The surface this nanobody covers on its target, a DUF192 domain-containing protein from Alphaproteobacteria, is built around an exposed strand, with a helix and several loops alongside. Every structure here is a prediction, and every statement about binding is inferred from those models rather than measured.

Target sequence: MPSQMRLRSGLTALAGALSLLAACAQQPAAQEAATRAAPAGPASAPAAGAIGNPPAGFEALETVTPAGRARFFVEIADTDAEREKGLMFRKEVPPDRGMLFDFKTPREVAFWMKNTLIPLDIIYIRADGTVLSIARNTTPLSEAPIPSGGPILGVLELAGGRAGEIGLMPGDRIEHRIFKRD

Starting nanobody: QVQLQESGGGLVQAGGSLRLSCAASGNISSLLAMGWYRQAPGKERELVASIFSNGSILYADSVKGRFTISRDNAKNTVYLQMNSLKPEDTAVYYCAALRDTGSKWRSLQDDYIDYWGQGTQVTVSS

Predicted structure:
């Protein structure tokens, strides 16, 4: 059962009546604080979104979560050479910037932090634009493989910690042209 | 280039164990990873387990806790210990190797693997 209630204990038998009573307790979502985290705090993430038109060499991308939308200007890595290099050697990535890797067809991949000097959030995105998994605040220069865990069409790299600031979780949506090619 | 030679397949009853071996020869210092893929009848070839040059290991979810990949560097050989075998583990098992290209990423899909062994049949009877 895709524990839509996200409750796995024997409370299910009593839960019919008890879940009505638990509503009066107003506990945060039971146990598994819903697979969707509430925003970390009110109003902090949208204020950091990108404003205006994308600069030359960038495209707009939006994340869509229960907390709202966050906007980024991303470089696109859509050739072999661009994808191989990624954000290697960069000394910073601003909070409203990132890189979107376009793999053209779905595939399972592994990424590394080879030659990568700053922490990144590595966001694996399915062909339909939903987030498959997120490797958060990855360690600079690490050669430990970071597998996608399944087929993906795109990878979004943001500054380390940024996915947490905007409340992005697996299952949330990424809106960009590469996910609309069906 | 790199040649991969598998051994150790066979017929086994459910719940049993097998150990596969894959010996690598040739320009093996260029390898990023070696691993095992399997192809059941009518299915696409899928990753089972990989061991990377830095010692990191990946497993498919379907085999975690039952299969163990290991490496003997002196023999340039990778092993797959398969325990608690189930009928759905029946497949041809292929040794695979990926080159280190210095890239930020590599594909783990079968059409991007650089070197393949010949395959060895594993059949798990119920």
């Amino acid at each position: 059962m895709p524990s839509q209630m996200r409750l796995r204990s024997g409370l299910t038998a009593l839960a019919g009546a008890l879940s009505l009573l638990a509503a009066c307790a107003q506990q945060p979502a039971a146990q598994e604080a819903a697979t969707r985290a509430a925003p970390a705090g009110p109003a902090s993430a949208p204020a950091a979104g990108a404003i205006g038109n994308p600069p030359a060499g960038f495209e707009a991308l939006e994340t869509v979560t229960p907390a709202g939308r966050a906007r980024f200007f991303v470089e696109i890595a859509d050739t072999d050479a661009e994808r191989e290099k990624g954000l290697m050697f960069r000394k910073e990535v601003p909070p409203d910037r990132g890189m979107l890797f376009d793999f053209k067809t779905p595939r399972e991949v592994a990424f590394w932090m080879k030659n990568t000097l700053i922490p990144l959030d590595i966001i694996y995105i399915r062909a339909d634009g939903t987030v498959l998994s997120i490797a958060r605040n990855t360690t600079p220069l690490s050669e430990a493989p970071i597998p996608s865990g399944g087929p993906i069409l795109g990878v979004l790299e943001l500054a380390g910690g940024r996915a947490g600031e905007i409340g992005l979780m697996p299952g949330d949506r990424i809106e960009h042209r590469i996910f609309k090619r069906d | 280039q790199v040649q991969l030679q598998e051994s150790g397949g066979g017929l086994v009853q459910a719940g049993g164990s097998l150990r596969l071996s894959c010996a690598a020869s040739g320009n093996i210092s260029s390898l990023l990873a070696m691993g095992w893929y399997r192809q059941a009848p009518g299915k696409e070839r899928e990753l089972v387990a990989s061991i990377f040059s830095n010692g990191s290991i990946l497993y498919a979810d379907s085999v975690k806790g039952r299969f163990t990949i290991s490496r003997d560097n002196a023999k340039n050989t990778v092993y797959l210990q398969m325990n608690s075998l189930k009928p759905e583990d029946t497949a041809v098992y292929y040794c695979a190797a990926l080159r280190d290209t210095g890239s930020k990423w590599r594909s783990l899909q079968d059409d991007y693997i650089d070197y393949w062994g010949q395959g060895t049949q594993v059949t798990v009877s119920s």

Numbering runs sequentially along each chain, not by an antibody scheme. At the start, the binder's CDR3 pairs its backbone with the target stretch from Glu108 to Trp112. Binder Lys104 reaches target Glu157, and binder Trp105 lies among target Arg83, Phe103, Val109 and Phe111. CDR2 covers target Pro145 and Pro147, and joins CDR1 against target Trp112. Each candidate is built on the current lead and compared with it; changes always refer to the binder.

## Candidate 1: positions 52 and 58

With F52S/L58V, predicted binding is reduced. In the starting design, binder Phe52 rests on target Trp112 and Pro145, and binder Leu58 on target Pro147. The candidate yields no reliable pose, so its contacts cannot be read. Both replacements are smaller and plausibly leave these nonpolar rings less well covered. The starting design remains the lead.

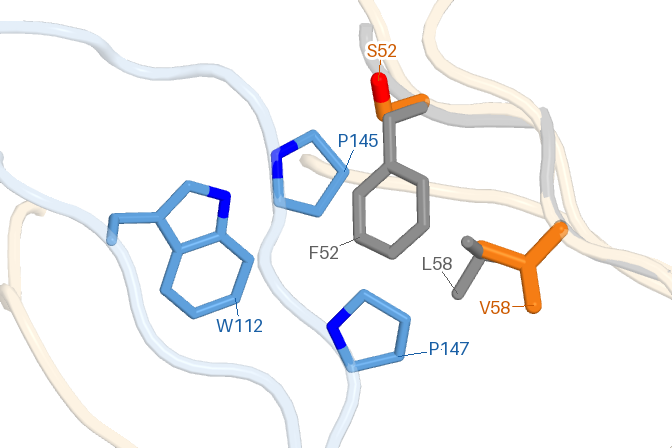
F52S/L58V laid onto the earlier pose near target Trp112, Pro145 and Pro147, with old side chains gray, new ones orange and target residues blue. The close-ups each come from a single predicted structure, whose polar contacts are dashed; some don't hold up in repeat predictions, and the text doesn't count them.

## Candidate 2: positions 104 and 105

K104R/W105Y is predicted to boost binding greatly, and the pose shifts. Binder Arg104 keeps the lysine's salt bridge to target Glu157 and its hydrogen bonds to Glu84, Trp112 and Thr116, though it leaves Phe101. Binder Tyr105 retains the tryptophan's packing partners, adds target Glu84, and hydrogen-bonds to target Arg83, where the earlier bond was to the backbone.

Arginine offers more hydrogen-bond donors than lysine, and tyrosine's ring and hydroxyl may suit a pocket with a polar rim. Neither is tested alone, and both carry forward.

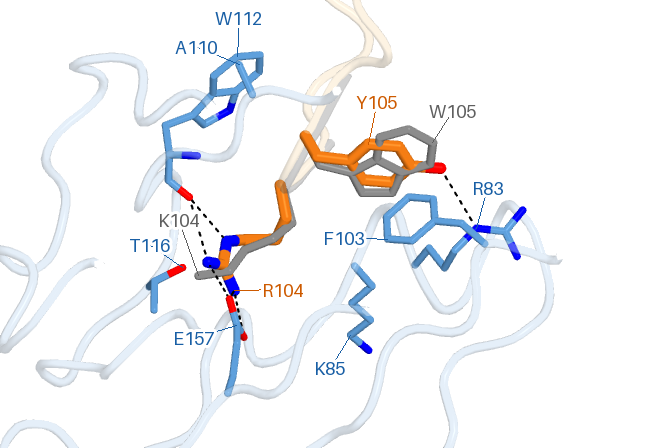
K104R/W105Y near target Arg83, Phe103, Trp112, Thr116 and Glu157, with the old binder laid onto the new pose.

## Candidate 3: positions 52 and 108

F52S/L108P leaves predicted binding sharply reduced, with no dependable model of the complex. In the current lead, binder Phe52 covers target Pro145, while binder Leu108 packs against target Glu108 and Val109 and bonds to Glu108 backbone to backbone. Proline has no amide hydrogen and could disrupt that pairing, but the lost aromatic ring may also contribute. Both changes are dropped.

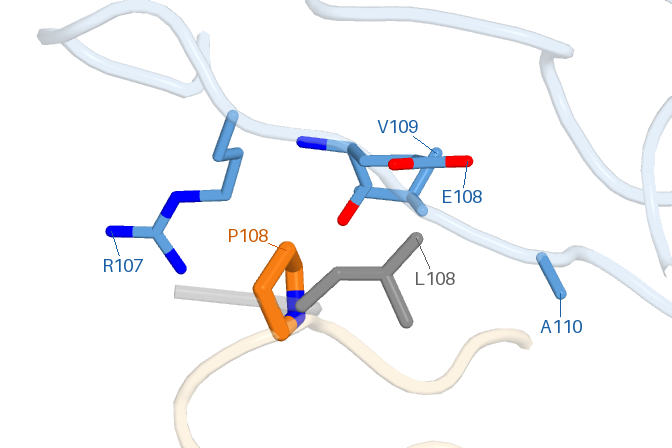
L108P beside target Arg107, Glu108, Val109 and Ala110.

## Candidate 4: positions 55, 58 and 107

Predicted binding is reduced for G55H/L58Y/S107T. Binder Tyr58 gives up leucine's contact with target Pro147 to meet Gly149 and hydrogen-bond to Glu108. Binder Thr107 bonds to target Arg107, which serine only grazed, but binder Tyr112 loses its hold on that arginine. Binder position 55 stays clear of the target. The new bonds may not repay the contacts they replace, and the lead stands.

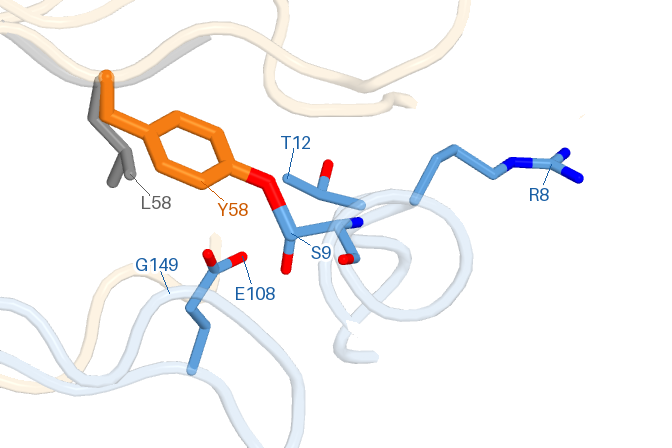
L58Y near target Glu108 and Gly149, with the old binder laid onto the new pose.

## Candidate 5: positions 56 and 103

S56I/S103V is predicted to diminish binding. Binder Ile56 touches target Pro147 instead of Pro145. Binder Val103 preserves serine's packing on target Glu84 and its backbone bond to Trp112, and binder Arg104 adds a contact with target Lys85. These contacts do not explain the loss, although a branched, nonpolar group may sit poorly beside a glutamate. Neither change is kept.

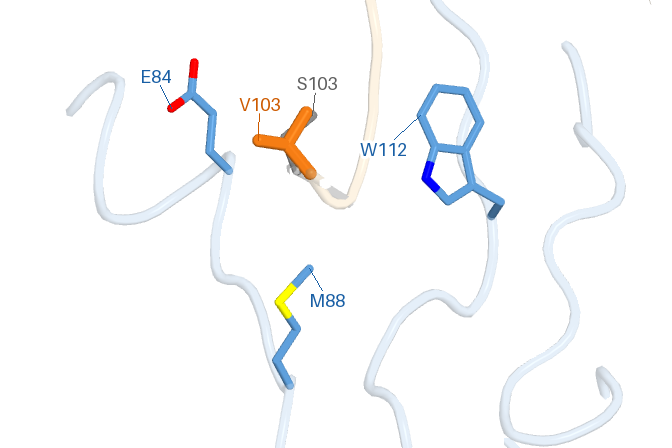
S103V among target Glu84, Met88 and Trp112.

## Candidate 6: positions 52 and 54

With F52W/N54S, predicted binding is improved. Binder Trp52 spans target Trp112 and Pro145, whereas phenylalanine in the current lead reaches only the proline. Binder Ser54, like the asparagine, merely brushes target Glu143 and Ala144, and now Pro145 too. The larger indole plausibly bridges the two target rings, though serine may share the credit. This becomes the current lead.

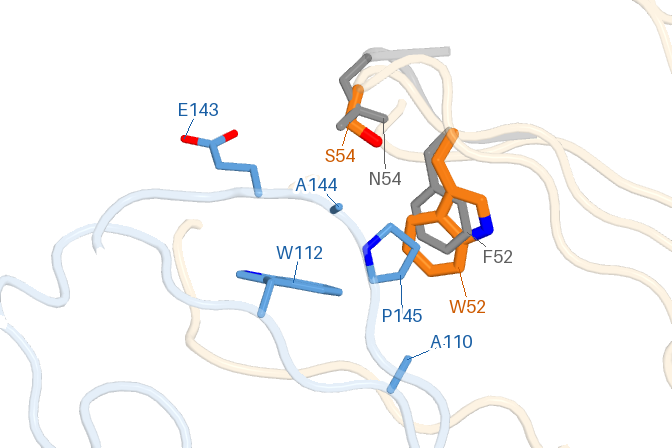
F52W/N54S near target Trp112, Glu143, Ala144 and Pro145.

## Candidate 7: positions 56, 107 and 112

For S56I/S107A/Y112E, predicted binding is reduced. Binder Glu112 scarcely reaches target Arg107, which tyrosine both packed against and hydrogen-bonded, so the opposite charge yields no salt bridge. Binder Ile56 and Ala107 contact much what the serines did, while target Ala110 passes from binder Leu108 to Trp52. Losing the tyrosine is a likely cost, though it is not isolated. The lead is retained.

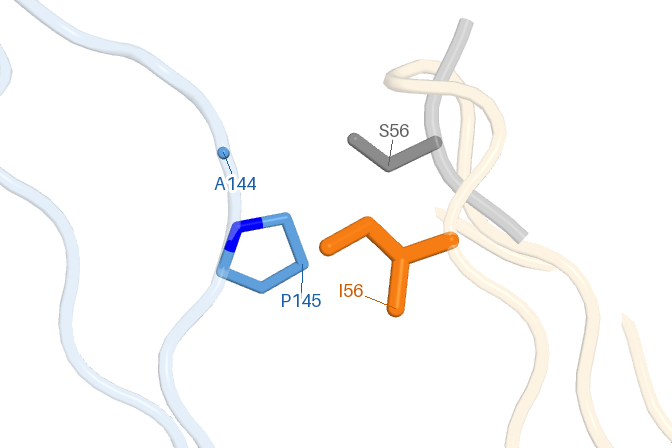
S56I beside target Ala144 and Pro145.

## Candidate 8: positions 103 and 105

S103K/Y105H is predicted to diminish binding severely. Binder Lys103 adds a salt bridge to target Glu84, but binder Arg104 stops packing on that residue. Binder His105 loses tyrosine's hydrogen bond to target Arg83 and its contacts with Glu84 and Val109. The smaller ring probably underfills the pocket, and the new charge pair does not rescue the candidate, which is set aside.

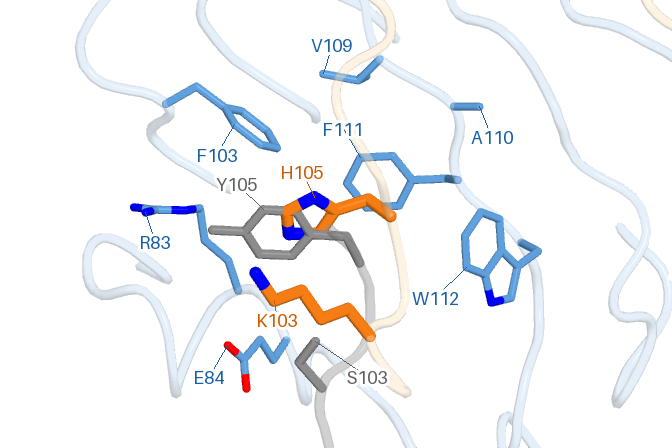
S103K/Y105H among target Arg83, Glu84, Phe103, Val109 and Phe111.

## Candidate 9: position 108

L108M alone reduces predicted binding. Binder Met108 keeps the backbone bond to target Glu108 and the contacts with Val109 and Ala110, but no longer packs on Glu108. The pose moves, and binder Tyr112 stops packing on target Arg107. Branched leucine appears to seat this end of CDR3 better than flexible methionine, and it stays.

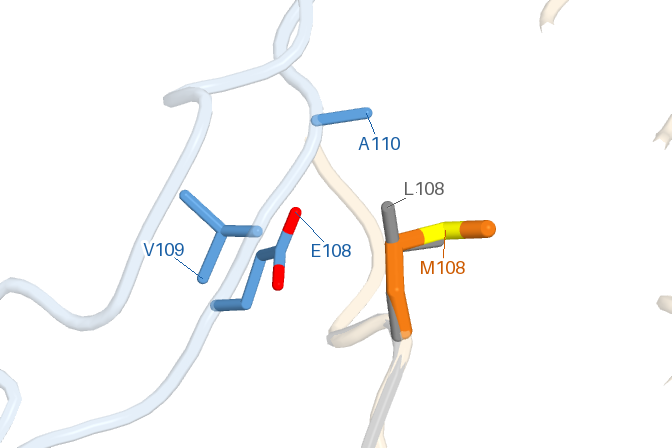
L108M next to target Glu108, Val109 and Ala110.

## Candidate 10: position 110

Predicted binding is improved by D110A. Neither aspartate nor alanine at this binder position makes lasting contact with the target, but binder Ser107 gains a hydrogen bond to the backbone of target Glu108. The effect looks indirect: removing the charge may let CDR3 settle closer to the strand. Ala110 joins the current lead.

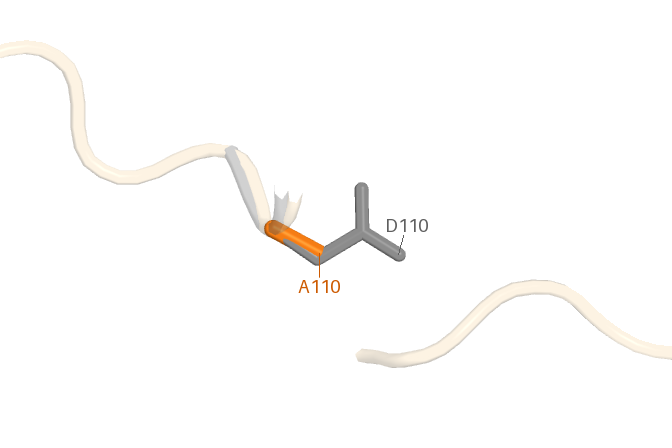
D110A, with no target residue close enough to be drawn.

## Candidate 11: positions 102 and 106

G102V/R106W brings a large reduction in predicted binding. Binder Val102 packs on target Met88, which glycine only grazed, and binder Trp106 repeats arginine's contacts with target Ala110 and Trp112.

The pose shifts, however. Binder Trp52 leaves target Trp112, binder Tyr105 leaves target Val109, and binder Ser107 exchanges its bond to target Glu108 for one to Arg107. A new salt bridge from binder Asp100 to target Lys114 does not compensate. Added bulk or lost glycine flexibility may displace the loop; neither change is adopted.

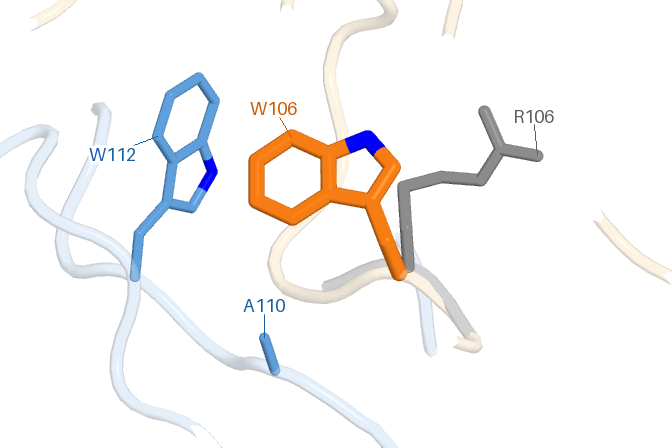
R106W against target Ala110 and Trp112.

## Candidate 12: position 54

S54N, which restores the starting residue, is predicted to diminish binding strongly. Both side chains only skim the target loop around Ala144 and Pro145. Farther away, binder Ser107 and Gln109 lose their bonds to the backbone of target Glu108, and target Ala110 passes from binder Leu108 to Trp52. The local contacts do not explain so large an effect, but this lone change suggests that serine contributed in candidate 6. Ser54 stays.

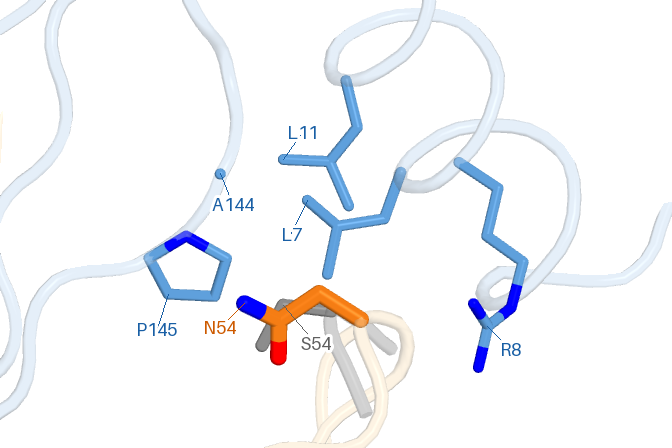
S54N near target Ala144 and Pro145, with the old binder laid onto the new pose.

## Candidate 13: positions 33, 57 and 109

A33M/I57R/Q109D is predicted to boost binding. Binder positions 33 and 57 have no steady target contact before or after. Binder Asp109, like glutamine, packs on target Arg107 and bonds to the backbone of Glu108. The pose adjusts, and binder Trp52 gains target Ala110. A negative charge near the arginine could help, although no salt bridge appears and no change is isolated. All three carry forward.

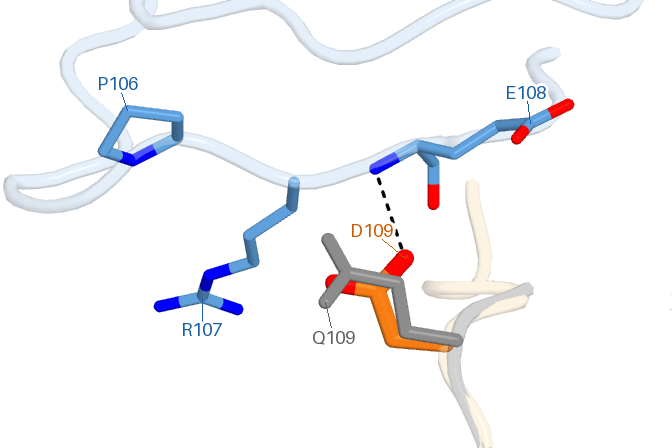
Q109D near target Pro106, Arg107 and Glu108, with the old binder laid onto the new pose.

## Candidate 14: positions 97 and 103

Predicted binding is greatly reduced with A97F/S103F. Binder position 97 remains away from the target, and binder Phe103 keeps serine's contacts with target Glu84 and Trp112. The pose shifts, and binder Tyr112 no longer packs on target Arg107. Either bulky ring might distort CDR3, but the contacts do not show which. The current lead holds.

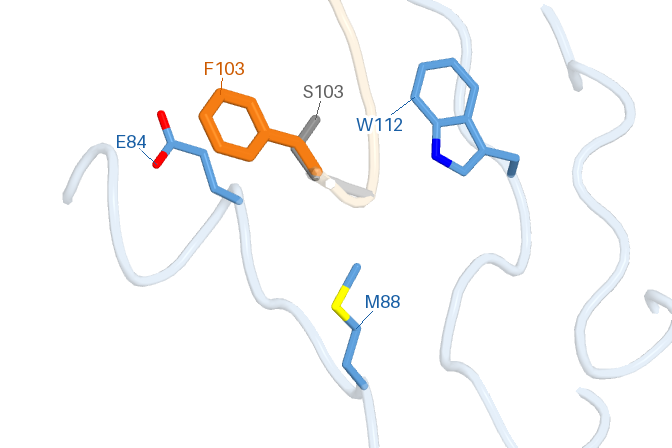
S103F among target Glu84, Met88 and Trp112.

## Candidate 15: positions 29 and 53

S29R/S53R leaves predicted binding essentially unchanged, despite a shift in pose. Neither binder serine engages the target. Binder Arg29 also finds no steady partner, and binder Arg53 only brushes target Glu143. Charges that stay unpaired seem to add little, and neither is kept.

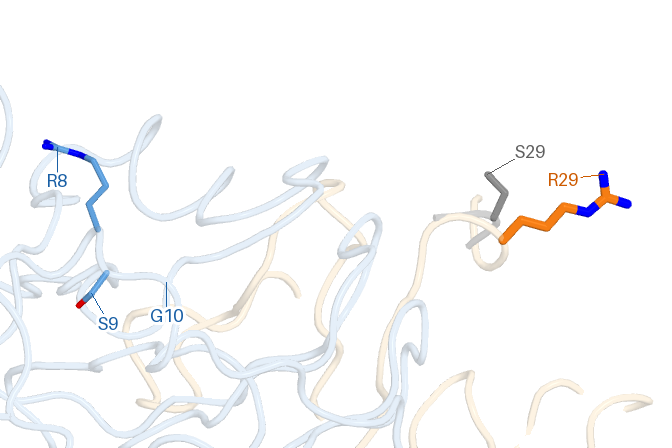
S29R with target Arg8, Ser9 and Gly10.

## Candidate 16: positions 30, 31 and 54

With S30G/L31F/S54N, predicted binding is reduced. Binder positions 30 and 31 lack stable target contacts in either form. Binder Ser54 packs on target Ala144 in the current lead, whereas asparagine only skims Glu143 to Pro145, and the pose moves. This agrees with candidate 12, though the CDR1 changes may also matter. All three are dropped.

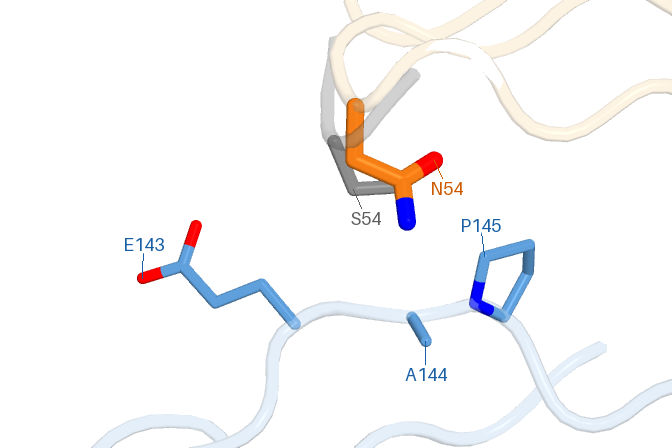
S54N beside target Glu143, Ala144 and Pro145.

## What the predictions favor

The best design is candidate 13, which carries A33M/F52W/N54S/I57R/K104R/W105Y/Q109D/D110A. Its predicted binding is greatly improved over the start, and its interface is modelled with confidence.

Final sequence: QVQLQESGGGLVQAGGSLRLSCAASGNISSLLMMGWYRQAPGKERELVASIWSSGSRLYADSVKGRFTISRDNAKNTVYLQMNSLKPEDTAVYYCAALRDTGSRYRSLDADYIDYWGQGTQVTVSS

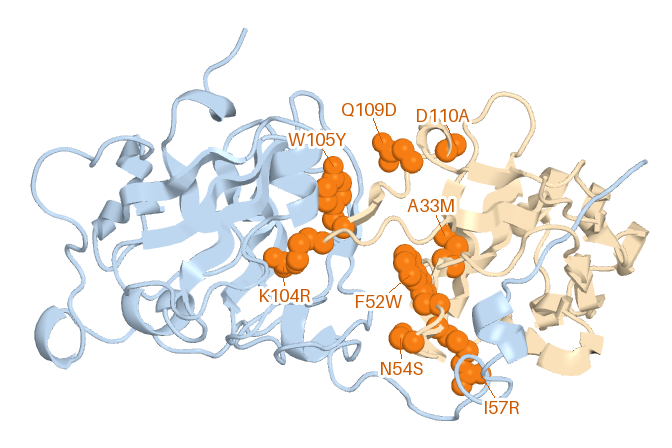
The final complex, with the target pale blue, the binder pale orange and side chains that differ from the start as orange spheres.

The predictions favor a CDR3 that pairs with the target backbone at Glu108, Ala110 and Trp112. Its anchors, favored as a pair, are binder Arg104, reaching target Glu157 and Thr116, and binder Tyr105, filling the pocket between target Arg83, Phe103, Val109 and Phe111. Leucine suits binder position 108, while binder Asp109 and Tyr112 meet target Arg107. Alanine is preferred to aspartate at binder position 110.

In CDR2, the models favor a large aromatic at position 52 across target Trp112 and Pro145, a small serine at 54, and leucine at 58 over target Pro147.

The clearest things to avoid are asparagine at binder position 54 and methionine at 108, each predicted to weaken binding on its own. Evidence from combined changes also argues against serine at binder position 52, isoleucine at 56, larger residues at 103, histidine at 105, proline at 108, glutamate at 112 and added bulk at 102 and 106. An extra hydrogen bond or salt bridge is a poor trade in these models when existing packing is lost with it.